Antibody Fv variants against a putative URI domain endonuclease

The target is a putative endonuclease containing a URI domain, from Bacteroidota.

Target sequence, possibly one domain of the protein: MAELVDLSADRQARFKLLTMITVYAISNLKTNYIYVGMTSNLKERINRHNSGRERTTKPYLPFELIFSEVCNDRKEGRIKEKYWKSGIGKEKLKALRDSTK

Starting Fv, numbered sequentially along each chain: VH: EVQLVQSGAEVKKPGASVKVSCKASGYNITYYDTHWVRQAPGQGLEWIGGISLFIDETKYRQKFQGRVTMTADTSTSTVYMELSSLRSEDTAVYYCARQRGPYTYSNGGSPLDVWGQGTLVTVSS VL: DVQVTQSPSSLSASVGDRVTITCRSSQSLSGLLLFDSLSWYLHKPGKAPQLLIYEASNRASGVPDRFSGSGSGTDFTLTISSLQPEDFATYYCMQNFQNIATFGQGTKVEIK

Here is the predicted structure of the unmutated complex.
């Protein structure tokens, strides 16, 4: 990995990429369960969910990704995550999932 | 069955505005982001911006900020793009296009899978 | 902003030729997302653009299998394995990583 100690313009851009936050929603195939989270590495996190390495979601395996939204930083990520975790947010996510089947 | 149909050609004078419509059928525009792309004569495709009704956001290419507005009417399944302060270099064919789901515009990964037929906008004195 | 650059700008080829078009991104498109955010389009005068390839290598529905996409990160390739008369068109790559979409400048494929 290119190291972040040198903050030239190119390395500042790379540093920003490594700190980008994705807010995501996954749904299992069996029930109406939706889990919302945020992560700096979506591919790794989805793999952790589906391999049973996330304690909260393990009982509801397997998952498909139904939504994701890239945020500029963790502050924006927390705001978006809170919205999508809310009752209103999860109802919208269920409607999205059902509209694309 | 999935289809985007745009409004007809327009001829405008410099300084005017144009509003192009894009009517969707076969799907719900609330759940698929819509983008606008243009091609000026002799030029390549240029992305103008997009609208997501799902997350209630619009995003415009920097050069169009302040001159473009994208809106929608879900009751008629129609998306609009309005471009103001027209110049001769705005002469182009304007396309609307649907972003393939389930990802939103802000997600940045999905292609433009269904396109409208294009609307020629000519800006001339 | 992420820029994409296509090569060549134009080419002439005969029916049956193998054609290769490249797209180079100014930043890696292999990020922390699930897939590369690069797609390829065919555009003929007077017609709407048509999606050919998405996520760098997946062929869109109804697209003939002579079209294939490859590459990751910064370097991407569209290949037409045996050029047909209907493949005369301008081809564009597009990236939309980080919510800014950009098209390459296009590659015009002319049939000799």
């Amino acid at each position: 990995m290119a190291e972040l100690v040198d903050l030239s313009a190119d390395r500042q851009a790379r540093f920003k990429l490594l700190t980008m936050i994705t807010v995501y929603a996954i749904s299992n195939l069996k029930t109406n369960y939706i889990y919302v989270g945020m992560t700096s590495n979506l591919k790794e996190r989805i793999n952790r969910h589906n391999s049973g390495r996330e304690r909260t979601t393990k009982p509801y395996l397997p998952f498909e990704l139904i939504f994701s939204e890239v945020c500029n930083d963790r502050k924006e990520g927390r705001i978006k995550e809170k919205y999508w975790k809310s009752g209103i947010g999860k109802e919208k996510l269920k409607a999205l999932r059902d509209s694309t089947k | 069955e999935v289809q985007l149909v745009q409004s007809g050609a327009e001829v405008k004078k410099p300084g005017a505005s144009v509003k192009v419509s894009c009517k969707a059928s076969g799907y719900n525009i609330t759940y698929y982001d819509t983008h606008w792309v243009r091609q000026a004569p002799g030029q390549g495709l240029e992305w103008i911006g997009g609208i997501s009704l799902f997350i209630d956001e619009t995003k415009y290419r920097q050069k169009f900020q302040g001159r473009v507005t994208m809106t929608a009417d879900t009751s008629t399944s129609t998306v609009y793009m309005e471009l103001s302060s027209l110049r001769s270099e705005d002469t182009a064919v304007y396309y609307c296009a649907r972003q393939r789901g389930p990802y939103t515009y802000s997600n940045g990964g999905s292609p433009l899978d269904v396109w409208g037929q294009g609307t020629l906008v000519t800006v001339s004195s | 902003d992420v820029q994409v650059t296509q090569s060549p700008s134009s080419l002439s080829a005969s029916v049956g030729d193998r054609v290769t078009i490249t797209c180079r991104s100014s930043q890696s498109l292999s990020g922390l997302l699930l897939f590369d955010s690069l797609s390829w389009y065919l555009h003929k005068p007077g017609k709407a653009p048509q999606l050919l390839i998405y996520e760098a290598s997946n062929r869109a529905s109804g697209v003939p299998d002579r079209f294939s996409g490859s590459g990751s990160g910064t370097d991407f390739t569209l290949t037409i394995s045996s050029l047909q008369p209907e493949d005369f068109a301008t081809y564009y790559c597009m990236q939309n990583f980080q919510n800014i979409a950009t098209f390459g400048q296009g590659t015009k494929v002319e049939i000799k």

All structures and outcomes described here are computed predictions, and none has been checked by experiment.

Round 1 changes VH Phe54 to Glu and VL Leu32 to Tyr. Phe54, in CDR-H2, lies against target Phe67, Trp84, Lys92 and Leu96, while Leu32, in CDR-L1, touches target Asn41. The pair is predicted to weaken binding greatly, and the starting design remains the parent. No reliable complex emerges. A charge in that largely hydrophobic patch is probably costly, though Tyr32 may contribute.

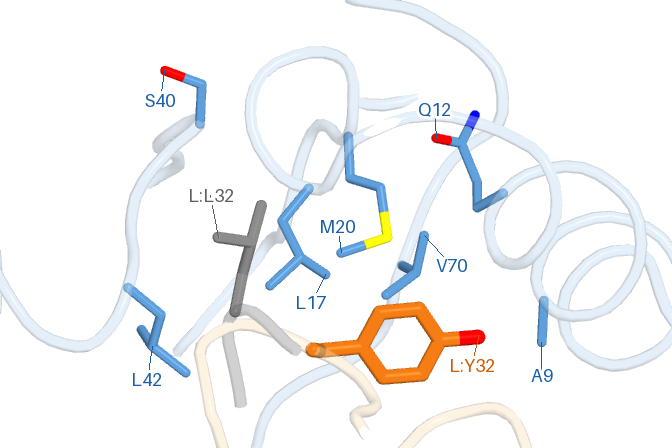
VL Leu32 to Tyr, with the old side chain gray, the new one orange, and target residues, including Leu17, Met20 and Leu42, blue. These views use one predicted model apiece and draw its polar contacts as dashes; the description keeps to bonds found in a majority of the models.

Round 2 changes VH Asp33 to Val in CDR-H1 and VL Gln27 to Glu in CDR-L1. Neither original residue contacts the target consistently. The edits are computed to be favorable, and the variant becomes the parent. The new residues also lack stable contacts, but VL Phe97 now reaches target Met20 and VL Gln98 reaches target Val70, while VH Glu57 loses its salt bridge to target Lys80. Any benefit appears indirect.

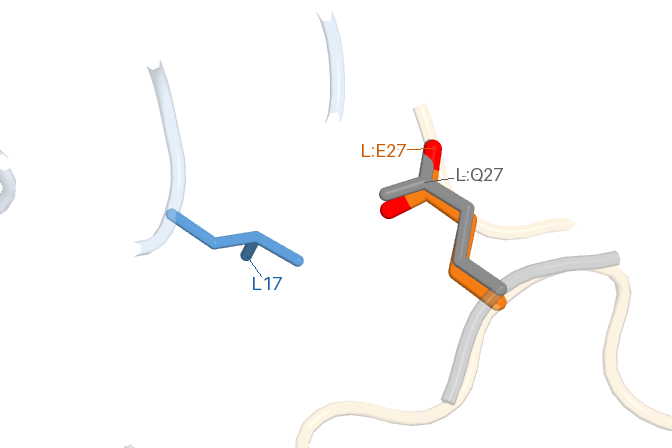
VL Gln27 to Glu, shown with target Leu17.

Round 3 changes VH Tyr103 to Ile in CDR-H3 and VL Phe35 to Leu in CDR-L1. Tyr103 rests on target Phe67, and Phe35 has no regular target partner. This is predicted to impair binding, so the parent stays. Ile103 only grazes Phe67. VL Leu33 gains target Leu65, but VH Asn107 loses its hydrogen bond to target Ser68 and VL Gln98 leaves target Val70. An aromatic ring may reach Phe67 better than a shorter, branched chain.

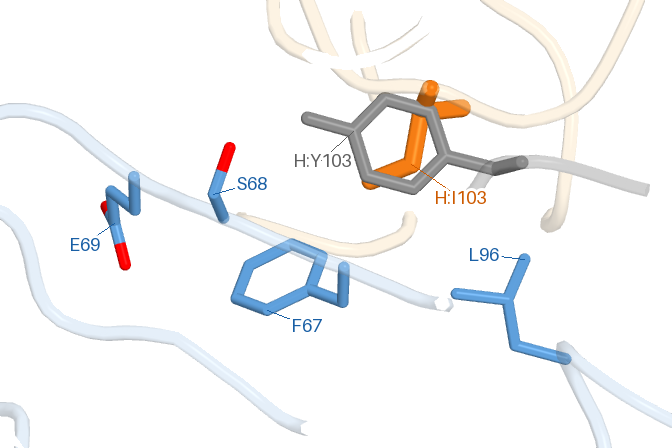
VH Tyr103 to Ile, with target Phe67, Ser68, Glu69 and Leu96.

Round 4 changes VH Ser106 to Ile and VL Leu34 to His. Ser106, in CDR-H3, hydrogen bonds to the backbone of target Val70, and Leu34, in CDR-L1, touches target Leu42 and Lys43. The combination is computed to be strongly unfavorable and is dropped. The Fv cannot be placed with confidence. Losing the serine hydroxyl or making a packing residue polar could each be responsible.

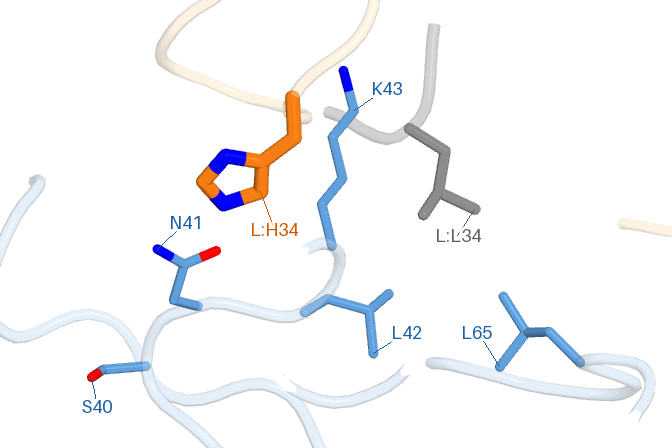
VL Leu34 to His, overlaid on the parent's pose, with target Leu42, Lys43 and Leu65.

Round 5 changes VH Phe54 to Arg and VH Ile55 to Val. Both CDR-H2 residues touch target Phe67, and Phe54 also meets target Trp84, Lys92, Leu93 and Leu96. The edits are predicted to weaken binding sharply and are not kept. No dependable pose results, but charged arginine seems a poor match for this nonpolar surface.

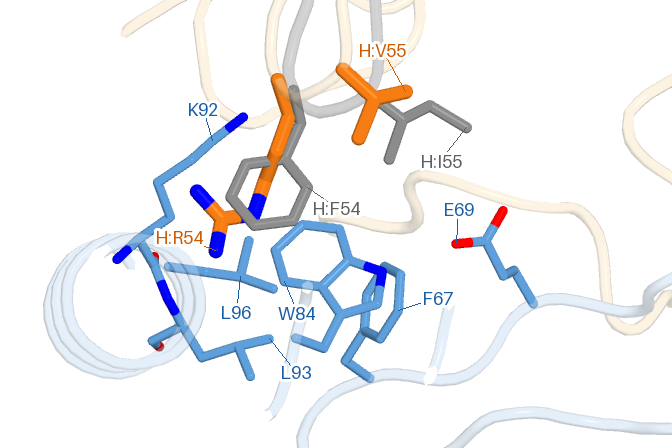
VH Phe54 to Arg and Ile55 to Val, overlaid on the parent's pose, with target Phe67, Trp84 and Leu96.

Round 6 changes VH Phe54 to Leu and VH Ile55 to Asp, at the same patch around target Phe67. This is predicted to impair binding severely, leaving the parent unchanged. The binding mode is uncertain. Leucine is hydrophobic but lacks the flat ring, and aspartate brings a charge toward Phe67, so either could disturb the packing.

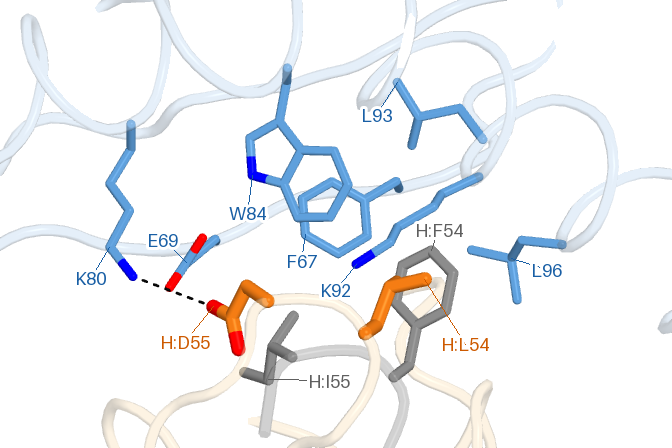
VH Phe54 to Leu and Ile55 to Asp, with target Phe67, Glu69, Lys80 and Trp84.

Round 7 changes VH Asp56 to Gly and VH Tyr105 to Arg. Asp56, in CDR-H2, has no lasting target contact, whereas Tyr105, in CDR-H3, leans on target Leu65 and hydrogen bonds to its backbone. The pair is predicted to improve binding and is carried forward. Neither new residue holds the target. Instead, VL Glu27 meets target Leu17, VL Gly31 forms a main-chain hydrogen bond with target Leu42, and VL Gln98 bonds to the backbone of target Val70. The VH edits may let VL settle more closely.

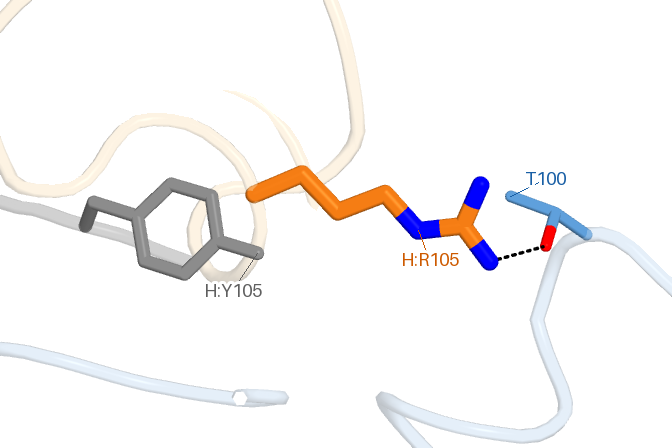
VH Tyr105 to Arg, with the earlier binder overlaid on the variant's pose and target Thr100 drawn.

Round 8 changes VH Tyr31 to Leu and VL Gln98 to Trp. Tyr31, in CDR-H1, covers target helix residues Ala95, Leu96 and Ser99. Gln98, in CDR-L3, touches target Val70 and hydrogen bonds to its backbone and to target Asn72. The result is computed to be highly unfavorable, and the parent stands. No convincing complex forms in the model. Tryptophan probably cannot reproduce the amide's bonds, and leucine may cover less of the helix.

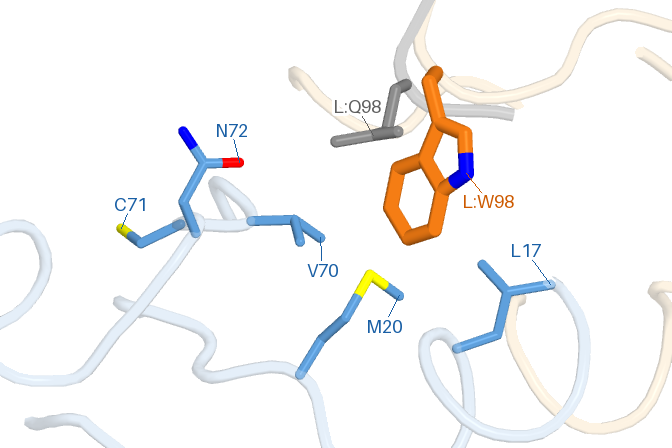
VL Gln98 to Trp, with target Met20, Val70 and Asn72.

Round 9 changes VH Ile55 to His and VH Thr104 to Trp. Ile55 sits against target Phe67 and Trp84, and Thr104, in CDR-H3, against target strand residue Ile66. These edits are predicted to weaken binding greatly and are discarded. The new contacts cannot be assigned, but histidine may be too polar or tryptophan too bulky.

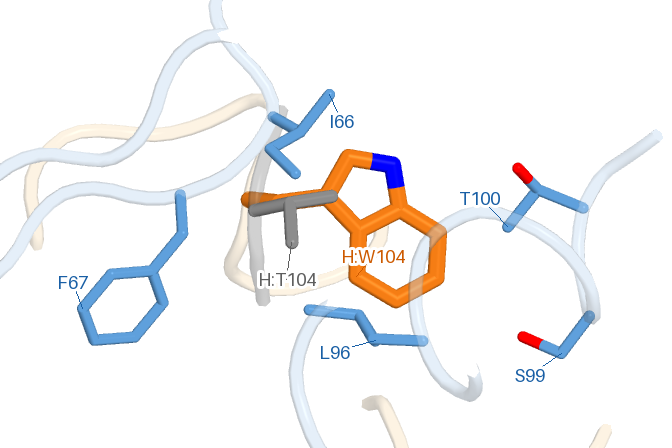
VH Thr104 to Trp, with target Ile66, Phe67 and Leu96.

Round 10 changes VH Phe54 to Met and VH Thr104 to Met, replacing the ring on target Phe67 and Trp84 and the small side chain on target Ile66. The variant is computed to be strongly unfavorable and is set aside. Its placement is unreliable. If position 54 is the cause, a flexible hydrophobic chain does not substitute for a rigid ring.

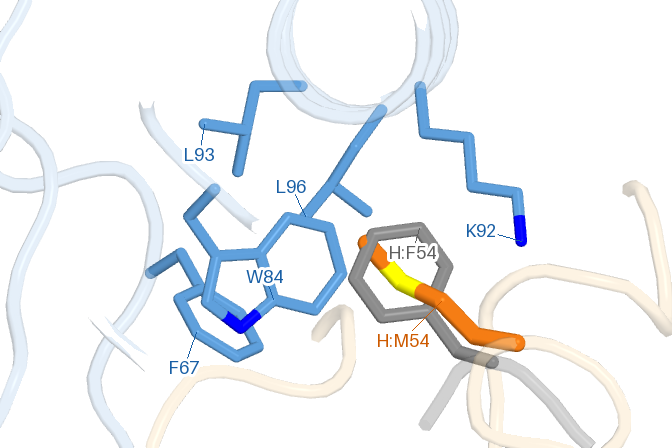
VH Phe54 to Met, with target Phe67, Trp84, Lys92 and Leu96.

Round 11 changes VH Gly108 to Ala and VL Phe97 to Met. Gly108, in CDR-H3, brushes target Ser68, while Phe97, in CDR-L3, contacts target Leu17, Met20 and Val70. Together they are predicted to impair binding severely, and neither is kept. With no clear pose, both lost aromatic packing and crowding at the glycine are plausible causes.

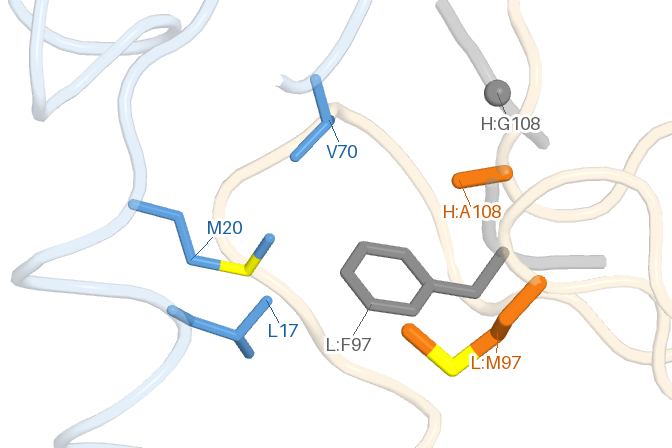
VL Phe97 to Met and VH Gly108 to Ala, with target Leu17, Met20 and Val70.

Round 12 changes VH Phe54 to Leu and VH Gly108 to Tyr. Phe54 occupies the target's Phe67 and Trp84 patch, and Gly108 skims target Ser68. This is predicted to weaken binding by a wide margin, so the parent is retained. The complex is poorly defined. Leucine may underfill the patch, and tyrosine may not fit where glycine does.

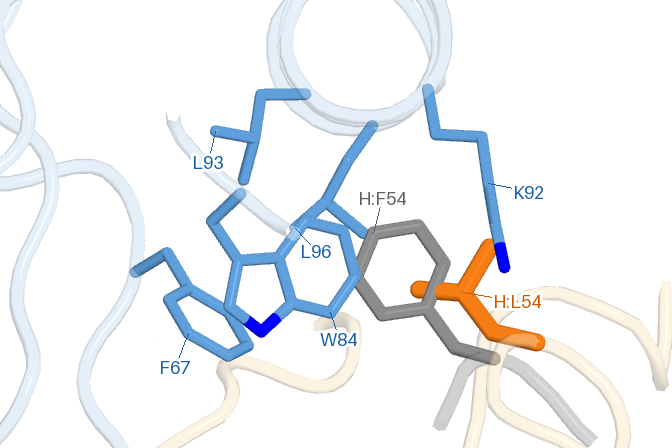
VH Phe54 to Leu, overlaid on the parent's pose, with target Phe67, Trp84 and Leu96.

Round 13 changes VH Phe54 to Arg and VH Thr104 to Leu, whose original partners include target strand neighbors Phe67 and Ile66, respectively. The pair is computed to be very unfavorable and is dropped. No trustworthy pose is found. Similar results with different companion edits suggest that Phe54 matters, although no variant isolates it.

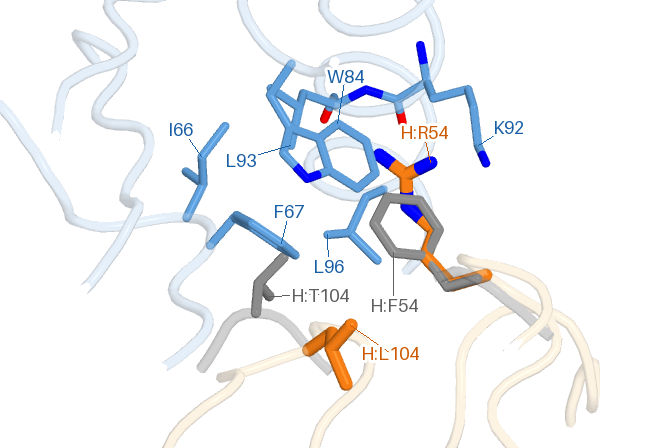
VH Phe54 to Arg and Thr104 to Leu, overlaid on the parent's pose, with target Ile66, Phe67 and Trp84.

Round 14 changes VH Arg105 to His and VL Leu34 to Ser. Arg105 has no persistent target contact, and Leu34 lies against target Lys43 and Leu65. The edits are predicted to impair binding greatly, and the parent stays. His105 picks up Leu65, but Ser34 hardly reaches Lys43 and the Fv shifts. VL Glu27, Gly31 and Phe97 lose their respective contacts with target Leu17, Leu42 and Val70. Serine is probably too small and polar to support CDR-L1 here.

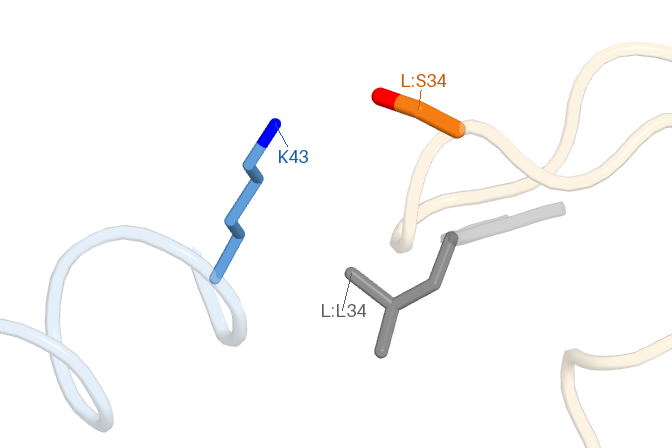
VL Leu34 to Ser, with the parent overlaid on the variant's pose and target Lys43 drawn.

Round 15 changes VL Gly31 to Thr and VL Leu34 to Tyr, both in CDR-L1. Gly31 makes the main-chain bond with target Leu42, and Leu34 touches target Lys43 and Leu65. This is computed to be strongly unfavorable and is not adopted. Thr31 loses the bond, and Tyr34 keeps Lys43 but trades Leu65 for target Ile46. VL Glu27 leaves target Leu17, VL Leu32 leaves target Met20, and VL Gln98 no longer bonds to target Val70. Added bulk at either site may displace the loop.

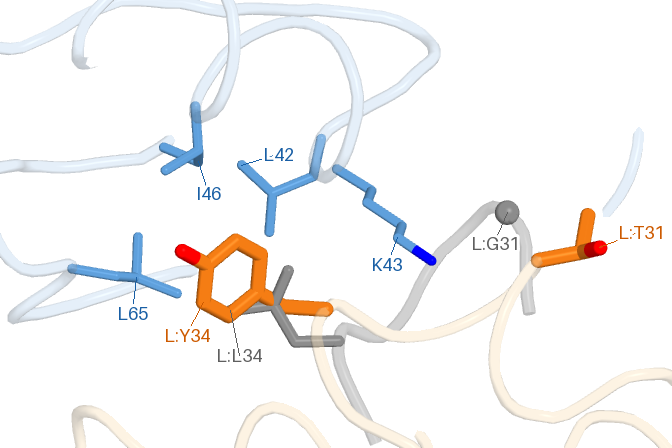
VL Leu34 to Tyr and Gly31 to Thr, with target Leu42, Lys43, Ile46 and Leu65.

Round 16 changes VL Leu32 to His and VL Gln98 to Phe. Leu32 rests on target Met20, and Gln98 hydrogen bonds to target Val70 and Asn72. The pair is predicted to weaken binding, so the parent is kept. His32 touches target Leu17 and bonds to its backbone. Phe98 lies on Met20 and Val70, while VL Phe97 loses Val70. The new packing apparently does not repay the loss of glutamine's hydrogen bonds.

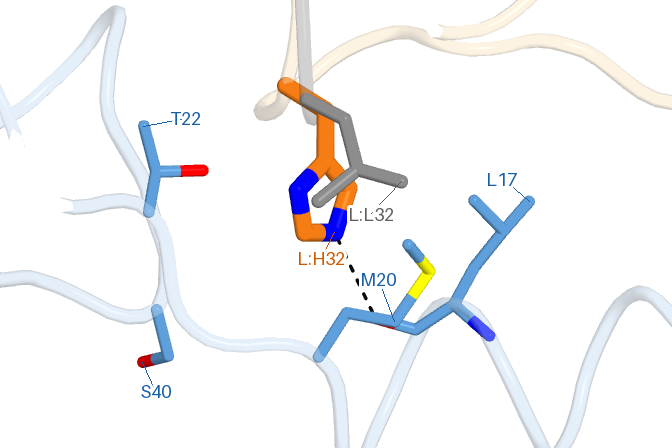
VL Leu32 to His, with target Leu17, Met20, Thr22 and Ser40.

Round 17 changes VL Glu27 to Gln, its starting identity, and VL Leu29 to Phe. Both CDR-L1 residues touch target helix residue Leu17. The edits are predicted to strengthen binding and are kept. Both new residues retain Leu17, and Gln27 adds target Ala13. VL Leu32 gains target Ile21 and Val70, and VH Tyr103 gains target Leu96. The larger ring, the removal of a charge, or both may seat the loop better.

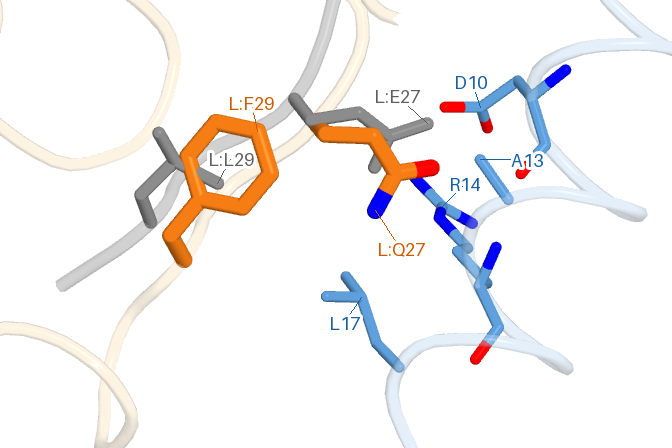
VL Glu27 to Gln and Leu29 to Phe, with target Asp10, Ala13, Arg14 and Leu17.

The round 17 variant is the best overall. It carries VH Asp33 to Val, Asp56 to Gly and Tyr105 to Arg, plus VL Leu29 to Phe. Together these are predicted to improve binding greatly over the start, with a confidently modelled interface.

Final sequence: VH: EVQLVQSGAEVKKPGASVKVSCKASGYNITYYVTHWVRQAPGQGLEWIGGISLFIGETKYRQKFQGRVTMTADTSTSTVYMELSSLRSEDTAVYYCARQRGPYTRSNGGSPLDVWGQGTLVTVSS VL: DVQVTQSPSSLSASVGDRVTITCRSSQSFSGLLLFDSLSWYLHKPGKAPQLLIYEASNRASGVPDRFSGSGSGTDFTLTISSLQPEDFATYYCMQNFQNIATFGQGTKVEIK

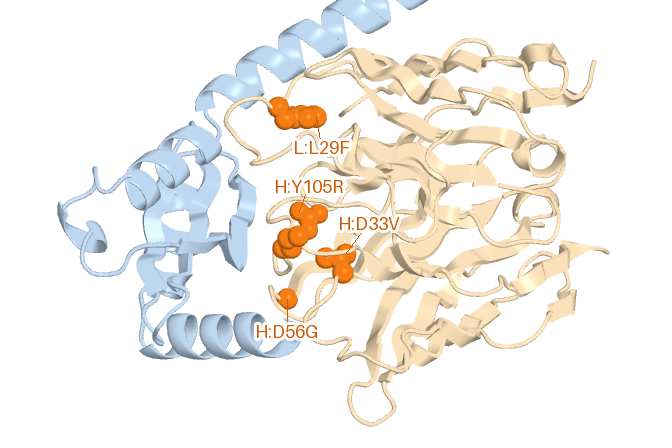
The whole final complex, with the target pale blue, the binder pale orange, and side chains that differ from the start as orange spheres.

On VH, the predictions favor aromatic and nonpolar packing: Phe54 on target Phe67, Trp84, Lys92 and Leu96, supported by Ile55 and Tyr103, with Tyr31 on the target helix around Leu96. On VL, they favor Gln27 and Phe29 on target Leu17, Leu32 and Phe97 on target Met20 and Val70, and a medium-sized aliphatic residue, Leu34, on target Lys43 and Leu65. Hydrogen bonds call for glycine at VL 31, opposite target Leu42, and glutamine at VL 98, opposite target Val70 and Asn72. The predictions argue against charged or nonaromatic residues at VH 54, larger ones at VH 104 and 108, polar or aromatic ones at VL 32 and 34, and rings at VL 98. Because every edit comes in a pair, these preferences at single positions remain inferences.